Side-chain swaps in a minibinder against an ArsC family reductase

A cysteine in a loop near the start of the chain marks the site studied here, on an ArsC family reductase from Pseudomonadota. Polar and charged residues make up most of the surrounding surface. The binder was a 64-residue miniprotein that faced the site with two helices.

Target sequence: MIKLYGIKNCDTVKKSMNWLSDNNIKYQFHDYKKDGIDEEKLAEFIEKFGFEKLLNRKGTTWRQMTRDEQNKIIDNKSALELMRKKPSIIKRPIADLGSNQLIGFDIDEYQKSFCPNRN

Starting binder sequence: MLPDPERRRRIAELSIGISILQGIFEAFPILFEENDDPLIKFIADVLVERYRSFKEERERLERQ

The two are predicted to dock like this:
């Protein structure tokens, strides 16, 4: 079962959902903001990607933080604590295909992962 | 360095501004989720920059 993690109202998440639906790919959506995220799953994502890749530094949640607050986020542990308190700071969407995970929405990556023999 | 009464007054003013902006963020979360609409992005950028600026000034004054 493919799981898509993110925040429902985020435009990038909507683009990913639309692409999956347009390509008839079945998935289950998990909304970080509405439901939180399981700490074990979050730790799995941090181990896979590293905290620097997983932090959404372009989003308003990060940009609301002062430089002093931002400078305290220096490792996987401090990032995990922040992400548990403020799930909106986690990059989205994350597509979990089981042994493979995709971060963000990139059409070429989605085509390779979901449609490997197209054309 | 501001004298103590002026510093306390400025901290209070900044705290009021911060609280107002927090209320706006809570009331209109769609303004601050990733959104491709240019007007929404412009409004969000202005408000977020003011909020961060107020917090940074208050932190600086509080360290004195």
């Amino acid at each position: 079962m493919i799981k898509l993690y993110g925040i429902k109202n985020c435009d990038t998440v909507k683009k990913s959902m639309n692409w999956l639906s347009d390509n008839n790919i079945k998935y289950q959506f998990h909304d970080y903001k509405k439901d939180g995220i399981d700490e074990e799953k979050l730790a799995e994502f941090i181990e896979k990607f590293g905290f620097e890749k997983l932090l959404n530094r372009k989003g308003t949640t990060w940009r609301q933080m002062t430089r002093d607050e931002q400078n305290k986020i220096i490792d996987n542990k401090s990032a995990l604590e922040l992400m548990r308190k403020k799930p909106s700071i986690i990059k989205r969407p994350i597509a979990d295909l089981g042994s493979n995970q995709l971060i963000g929405f990139d059409i070429d990556e989605y085509q390779k992962s979901f449609c490997p023999n197209r054309n | 360095m501001l004298p103590d009464p002026e510093r306390r007054r400025r901290i209070a003013e900044l705290s009021i501004g911060i609280s107002i902006l927090q209320g706006i963020f809570e009331a209109f979360p769609i303004l601050f989720e990733e959104n491709d609409d240019p007007l929404i992005k412009f409004i969000a950028d202005v408000l977020v920059e003011r909020y961060r600026s107020f917090k940074e000034e208050r932190e600086r004054l509080e360290r004195q």

Every structure was computed and every binding outcome inferred from those models, with nothing measured. Each mutant carried one swap in the binder and was compared with the parent, meaning the best design up to that point.

1. N35L replaced Asn35, a binder loop residue that only grazed target Asp11. Predicted affinity fell well short of holding its ground, and the parent was kept. The mutant could not be placed reliably on the target, so its contacts were unknown. Asparagine often suits the backbone shapes of turns, and leucine may have disturbed this one.

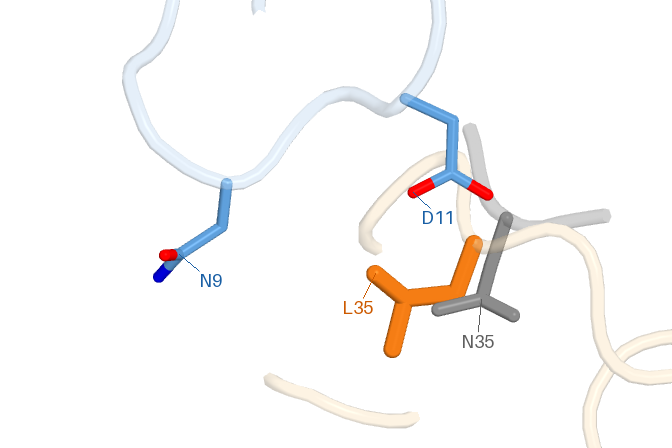
The N35L swap near target Asn9 and Asp11, with the old side chain in gray, the new one in orange and target residues in blue. These views use one predicted model apiece and draw its polar contacts as dashes; the text follows the consensus of the predictions, so the two can differ.

2. A44V enlarged Ala44, in the second helix, which had no consistent contact with the target. The swap strengthened the predicted interaction, and the mutant became the parent. Val44 merely brushed target Thr60, but in the first helix Ile30 gained contact with target Asn9, Glu33 settled against target Lys33, and Glu34 hydrogen-bonded to target Thr12. The added bulk may have acted indirectly, by adjusting how the helices sat.

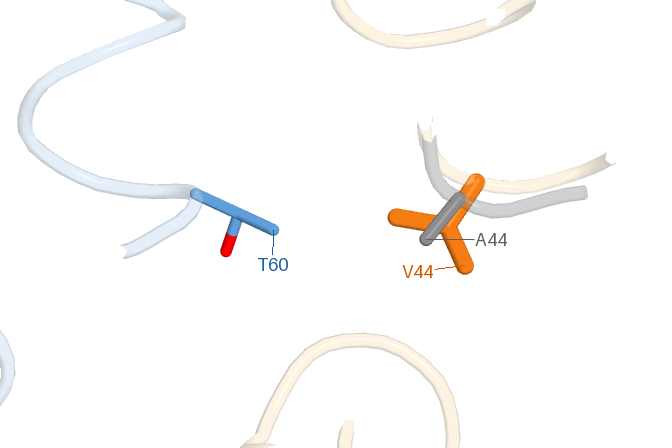
The A44V swap beside target Thr60.

3. E56D shortened Glu56, a second-helix residue that rested on target Thr66 and hydrogen-bonded to the backbone of target Arg67. The binder bearing it was predicted to underperform the parent and was set aside. Asp56 kept both interactions, although binder Glu33 no longer lay against target Lys33. The local contacts did not explain the loss; aspartate's poorer fit to a helix may have contributed.

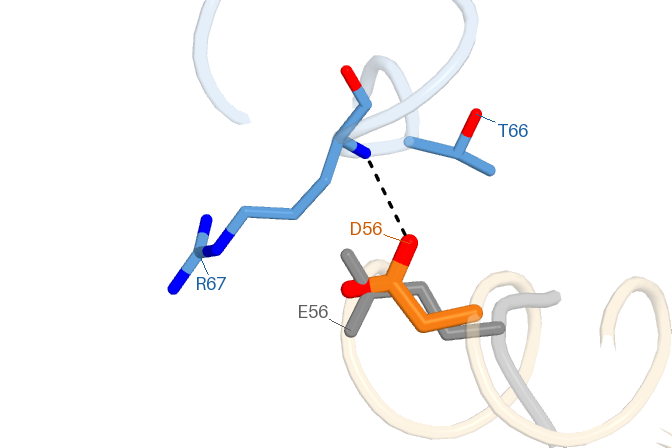
The E56D swap with target Thr66 and Arg67.

4. F25I put a branched aliphatic side chain in place of Phe25, which reached from the first helix to target Gln64. The computed verdict for binding was essentially no change, and phenylalanine stayed. Ile25 also lay against that glutamine, suggesting that the contact did not require an aromatic ring.

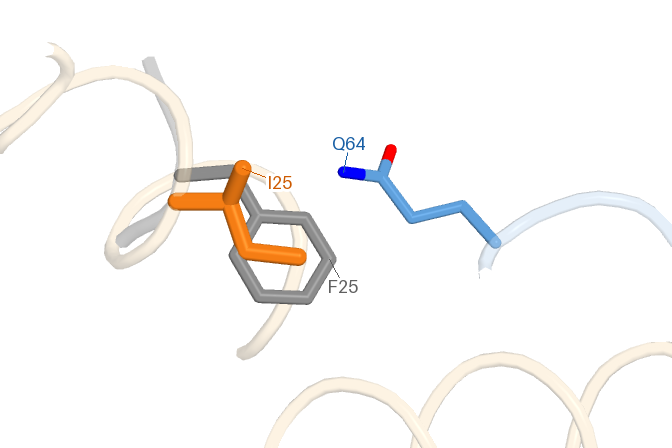
The F25I swap next to target Gln64.

5. P29F replaced Pro29, in the first helix, which had only glancing contact with target Lys33. Against the parent, it likely won on predicted binding, and it was carried forward. Phe29 nestled against target Ile7, Lys33 and Ser88. Binder Glu26 took over the salt bridge to target Lys33 from Glu33, which now hydrogen-bonded to target Asn56. Binder Ile30 reached target Cys10, while Phe32 lost a backbone hydrogen bond to target Thr60. The ring probably covered nonpolar surface that proline could not reach, and removing proline may also have relaxed the helix.

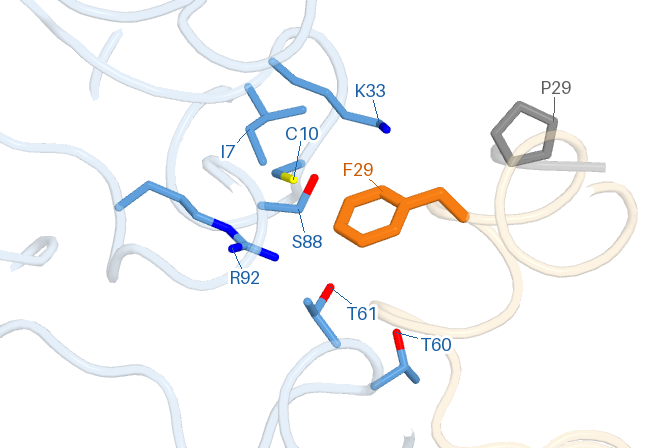
The P29F swap among target Ile7, Cys10, Lys33, Thr60, Thr61, Ser88 and Arg92.

6. E34R reversed the charge of Glu34, at the end of the first helix. The glutamate had touched target Cys10 and Asp11 and hydrogen-bonded to the latter's backbone, despite their shared negative charge. Following the swap, the binder was expected to bind about as strongly as before, and the parent stood. Arg34 only skimmed target Asp11, and binder Ile30 and Glu33 lost some of their contacts. Relief of repulsion may have offset those losses.

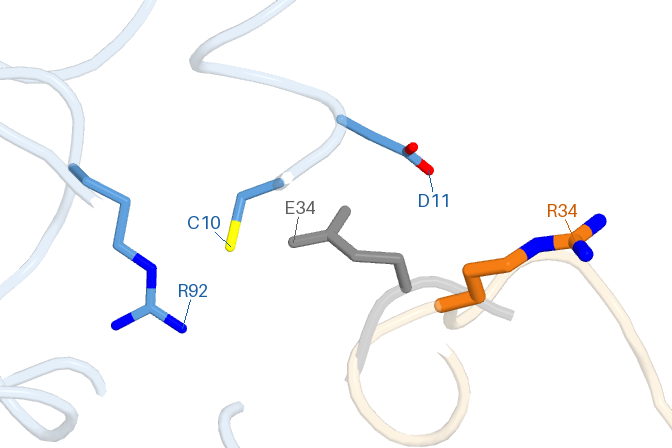
The E34R swap with target Cys10, Asp11 and Arg92.

7. K55F replaced Lys55, which extended from the second helix across target Thr66 to form a salt bridge with target Glu69, near the positive target Lys86. Modelled affinity dropped sharply, and the mutant was discarded. Phe55 still met the threonine but could not pair with the glutamate, and binder Val48 and Arg52 lost contact with target Gln64 and Met65, respectively. The salt bridge probably helped hold this helix in place.

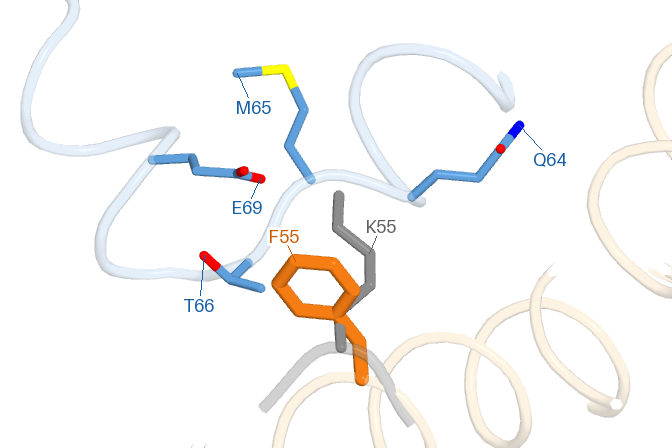
The K55F swap with target Gln64, Met65, Thr66 and Glu69.

8. E33A trimmed Glu33, in the first helix. It had hydrogen-bonded to target Asn56 and Thr60, lain against target Gly59 and formed a salt bridge with target Arg92. The swap weakened the predicted interaction and was not kept. Ala33 offered only a backbone hydrogen bond to that arginine. New hydrogen bonds from binder Phe32 to target Thr60 and from Glu34 to target Thr12 apparently could not make up for the missing carboxylate.

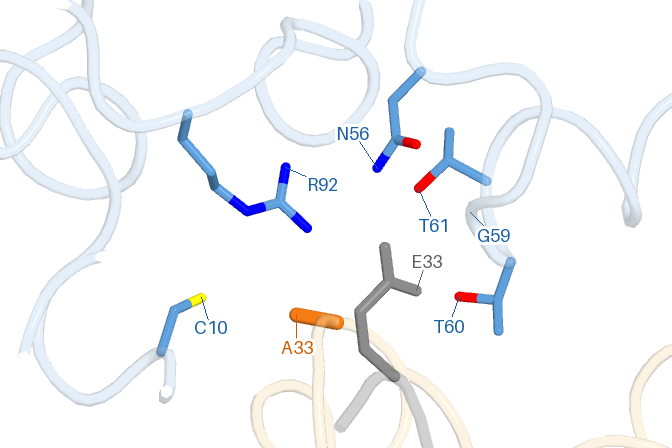
The E33A swap among target Cys10, Asn56, Gly59, Thr60, Thr61 and Arg92.

9. K55H put histidine in place of the binder lysine that crossed target Thr66 and paired with target Glu69. In the prediction, this binder fell far below the parent, which was retained. His55 hardly reached the threonine and made no salt bridge. Histidine is shorter than lysine and mostly uncharged at neutral pH, so polarity alone seemed insufficient here.

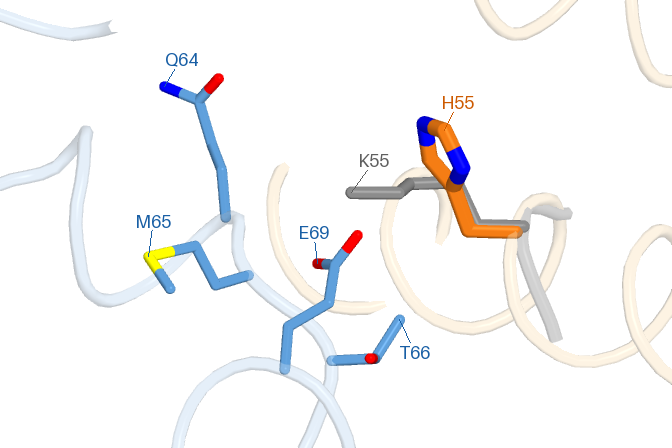
The K55H swap with target Gln64, Met65, Thr66 and Glu69.

10. V48T introduced a hydroxyl at Val48, a second-helix residue lying against target Arg63 and Gln64. The predicted result was little or no change in binding, and valine remained. Thr48 touched the same residues. Threonine and valine are similar in shape, which probably mattered more than polarity beside these polar target side chains.

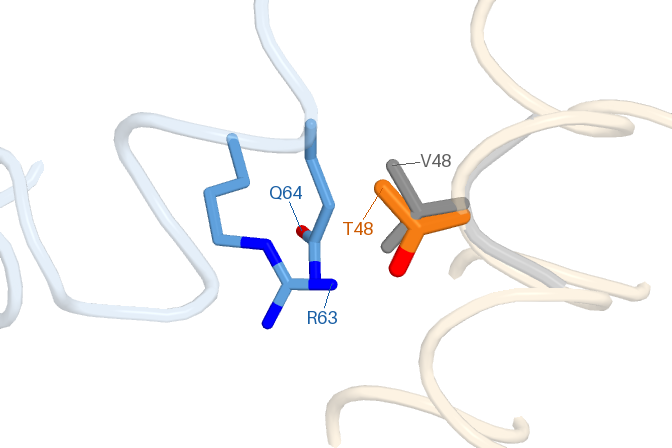
The V48T swap beside target Arg63 and Gln64.

11. R52V removed the long, charged side chain of Arg52, in the second helix. It had contacted target Gln64 and Met65 and hydrogen-bonded to the methionine's backbone. The mutant likely beat the parent on computed binding and took its place. Val52 sat against target Gln64 and Thr66, and binder Lys55 gained a hydrogen bond to the backbone of that glutamine. Binder Ile30 and Val48 lost contact with target Cys10 and Gln64, respectively. A compact, neutral residue may have fitted better than arginine against a stretch flanked by target Arg63 and Arg67.

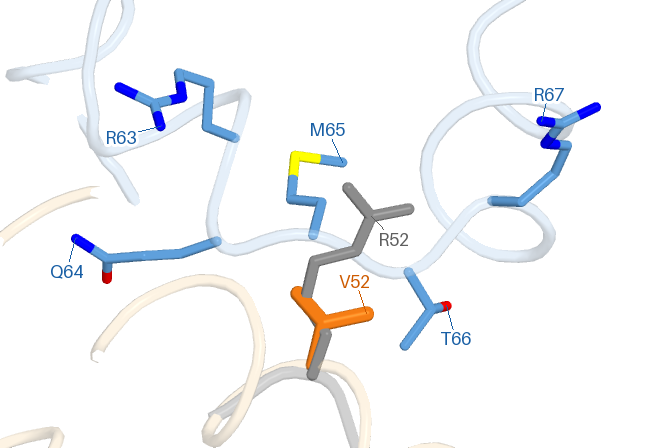
The R52V swap along target Arg63, Gln64, Met65, Thr66 and Arg67.

12. F25L substituted leucine for the binder phenylalanine resting on target Gln64. After the swap, the binder was predicted to bind far more weakly, and it was dropped. No dependable arrangement of the complex emerged. Since isoleucine had been tolerated in an earlier parent, loss of the ring was not a sufficient explanation. Precise shape, or the changed background, may have mattered.

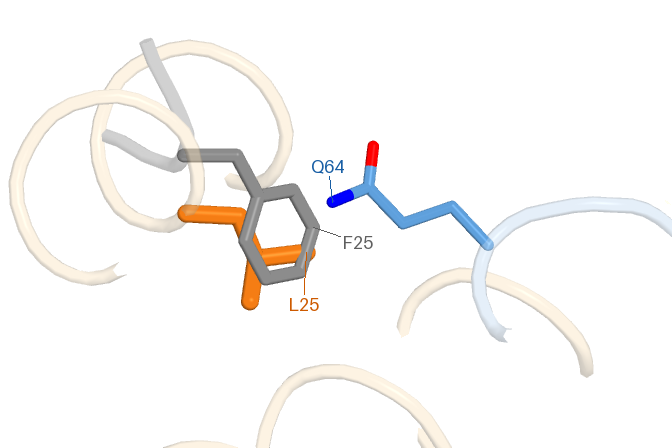
The F25L swap, superposed on the parent's pose, with target Gln64.

13. F25Y added a hydroxyl to the same binder ring, whose target partner was Gln64. Predicted affinity was greatly diminished, and the parent stayed. Tyr25 touched target Thr60 as well as Gln64, while binder Glu59 came near the similarly charged target Glu69. The hydroxyl may have been hard to accommodate, though the contacts did not account for so large a loss.

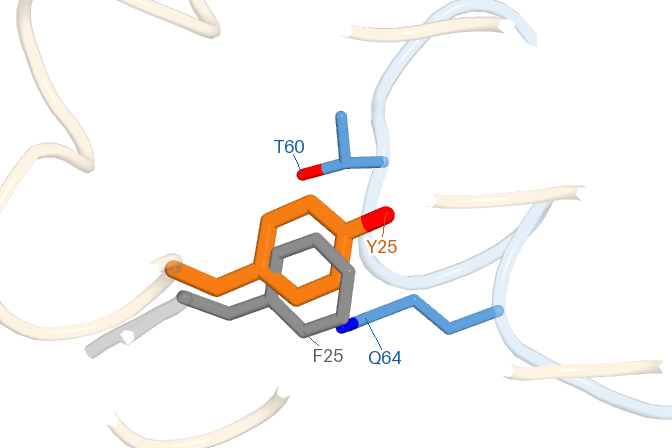
The F25Y swap with target Thr60 and Gln64.

14. D45T removed the charge of Asp45, a second-helix residue in a salt bridge with target Arg63. The swap left the modelled interaction about as strong as it had been and was not adopted. Thr45 made only faint contact with the arginine. The ion pair evidently contributed little, perhaps because water competed for both charges.

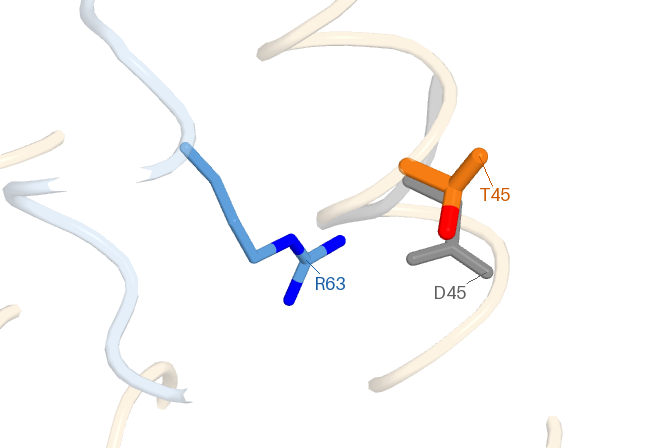
The D45T swap near target Arg63.

15. K55D reversed the charge of binder Lys55, which now hydrogen-bonded to the backbone of target Gln64 besides contacting target Thr66 and Glu69. The binder bearing it was predicted to underperform the parent by a wide margin and was rejected. Its position on the target was too uncertain to read contacts from. Like phenylalanine and histidine, aspartate lacked lysine's long, positive side chain, and it would probably also repel target Glu69.

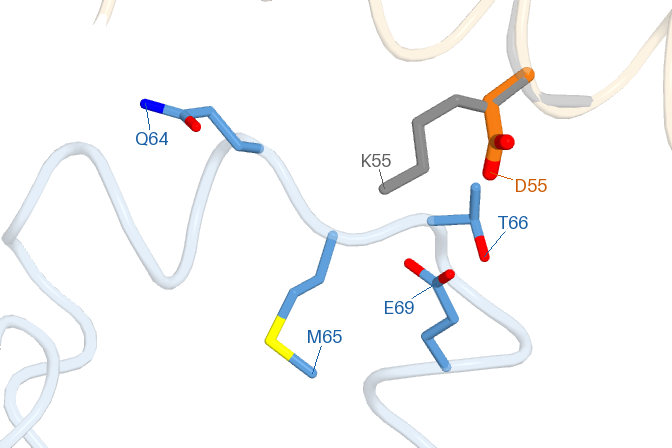
The K55D swap, superposed on the parent's pose, with target Gln64, Met65, Thr66 and Glu69.

16. E34K placed lysine at binder Glu34, which still lay against target Cys10 and Asp11 and bonded to the aspartate's backbone. The computed verdict was no appreciable change in binding, so the parent was kept. Lys34 formed a salt bridge with target Asp11 but approached the positive target Lys14, and binder Glu33 lost contact with target Gly59. As with arginine, gains and losses seemed to cancel.

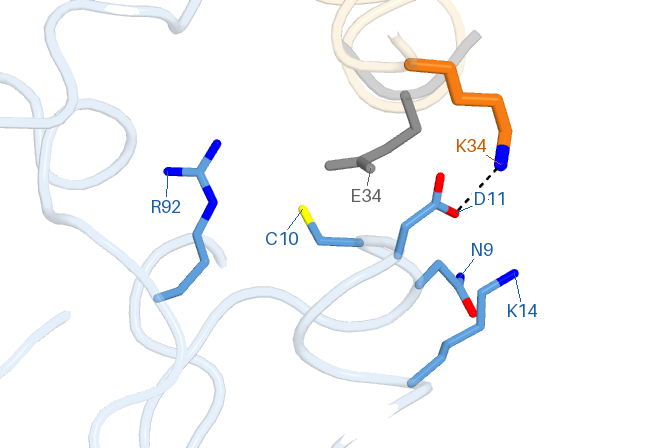
The E34K swap among target Asn9, Cys10, Asp11, Lys14 and Arg92.

17. E33A was tested again, now in the parent containing Val52, where binder Glu33 still engaged target Asn56, Gly59, Thr60 and Arg92. It lost heavily on predicted binding and was discarded. Ala33 only brushed target Cys10 and Arg92. In the other helix, Val52 left target Thr66 and Glu59 drew near target Glu69, suggesting that the glutamate at position 33 helped orient the whole binder.

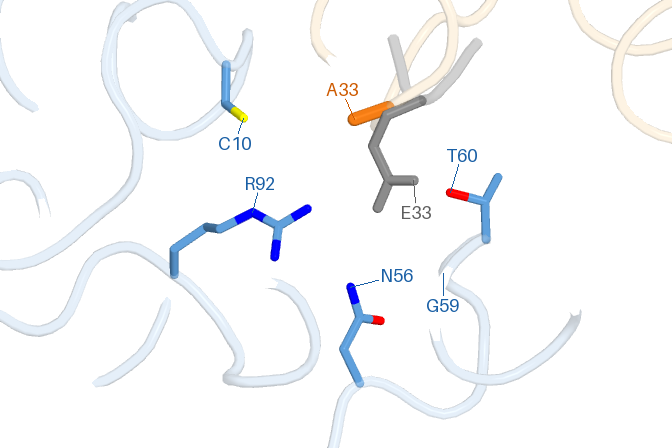
The E33A swap among target Cys10, Asn56, Gly59, Thr60 and Arg92.

18. E56F put an aromatic ring at binder Glu56, which in this parent rested on target Thr66. Following the swap, the binder was expected to bind more weakly, and glutamate was retained. Phe56 found no lasting partner on the target. Taken with the aspartate mutant, this suggested that neither charge nor bulk alone could replace a long, flexible polar side chain.

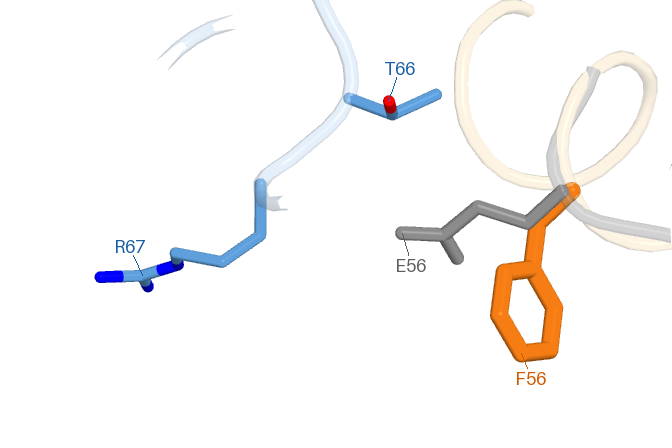
The E56F swap with target Thr66 and Arg67.

The best design combined A44V, P29F and R52V. It was predicted to bind far better than the starting binder, and its interface was modelled with confidence.

Final binder sequence: MLPDPERRRRIAELSIGISILQGIFEAFFILFEENDDPLIKFIVDVLVERYVSFKEERERLERQ

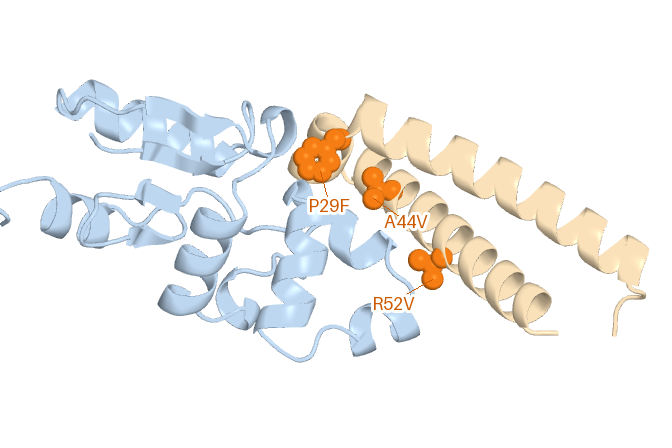
The whole final complex, with the target in pale blue, the binder in pale orange and the side chains that differ from the start as orange spheres.

For this target, the predictions favored a charged anchor on each binder helix. Glutamate at position 33 engaged target Asn56, Thr60 and Arg92, while lysine at 55 crossed target Thr66 to reach Glu69. They also favored nonpolar residues of suitable size: phenylalanine at 29 against target Ile7, Lys33 and Ser88, valine at 52 against target Gln64 and Thr66, and valine at 44, whose effect appeared indirect. Position 25, facing target Gln64, accepted phenylalanine or, in an early parent, isoleucine. Glutamate was preferred at 56 and asparagine at 35.

Binder positions 34, 45 and 48 tolerated the swaps tested, and making a salt bridge at 34 or breaking one at 45 scarcely changed predicted binding. The models argued against alanine at 33, phenylalanine, histidine or aspartate at 55, leucine or tyrosine at 25, aspartate or phenylalanine at 56, and leucine in the loop at 35.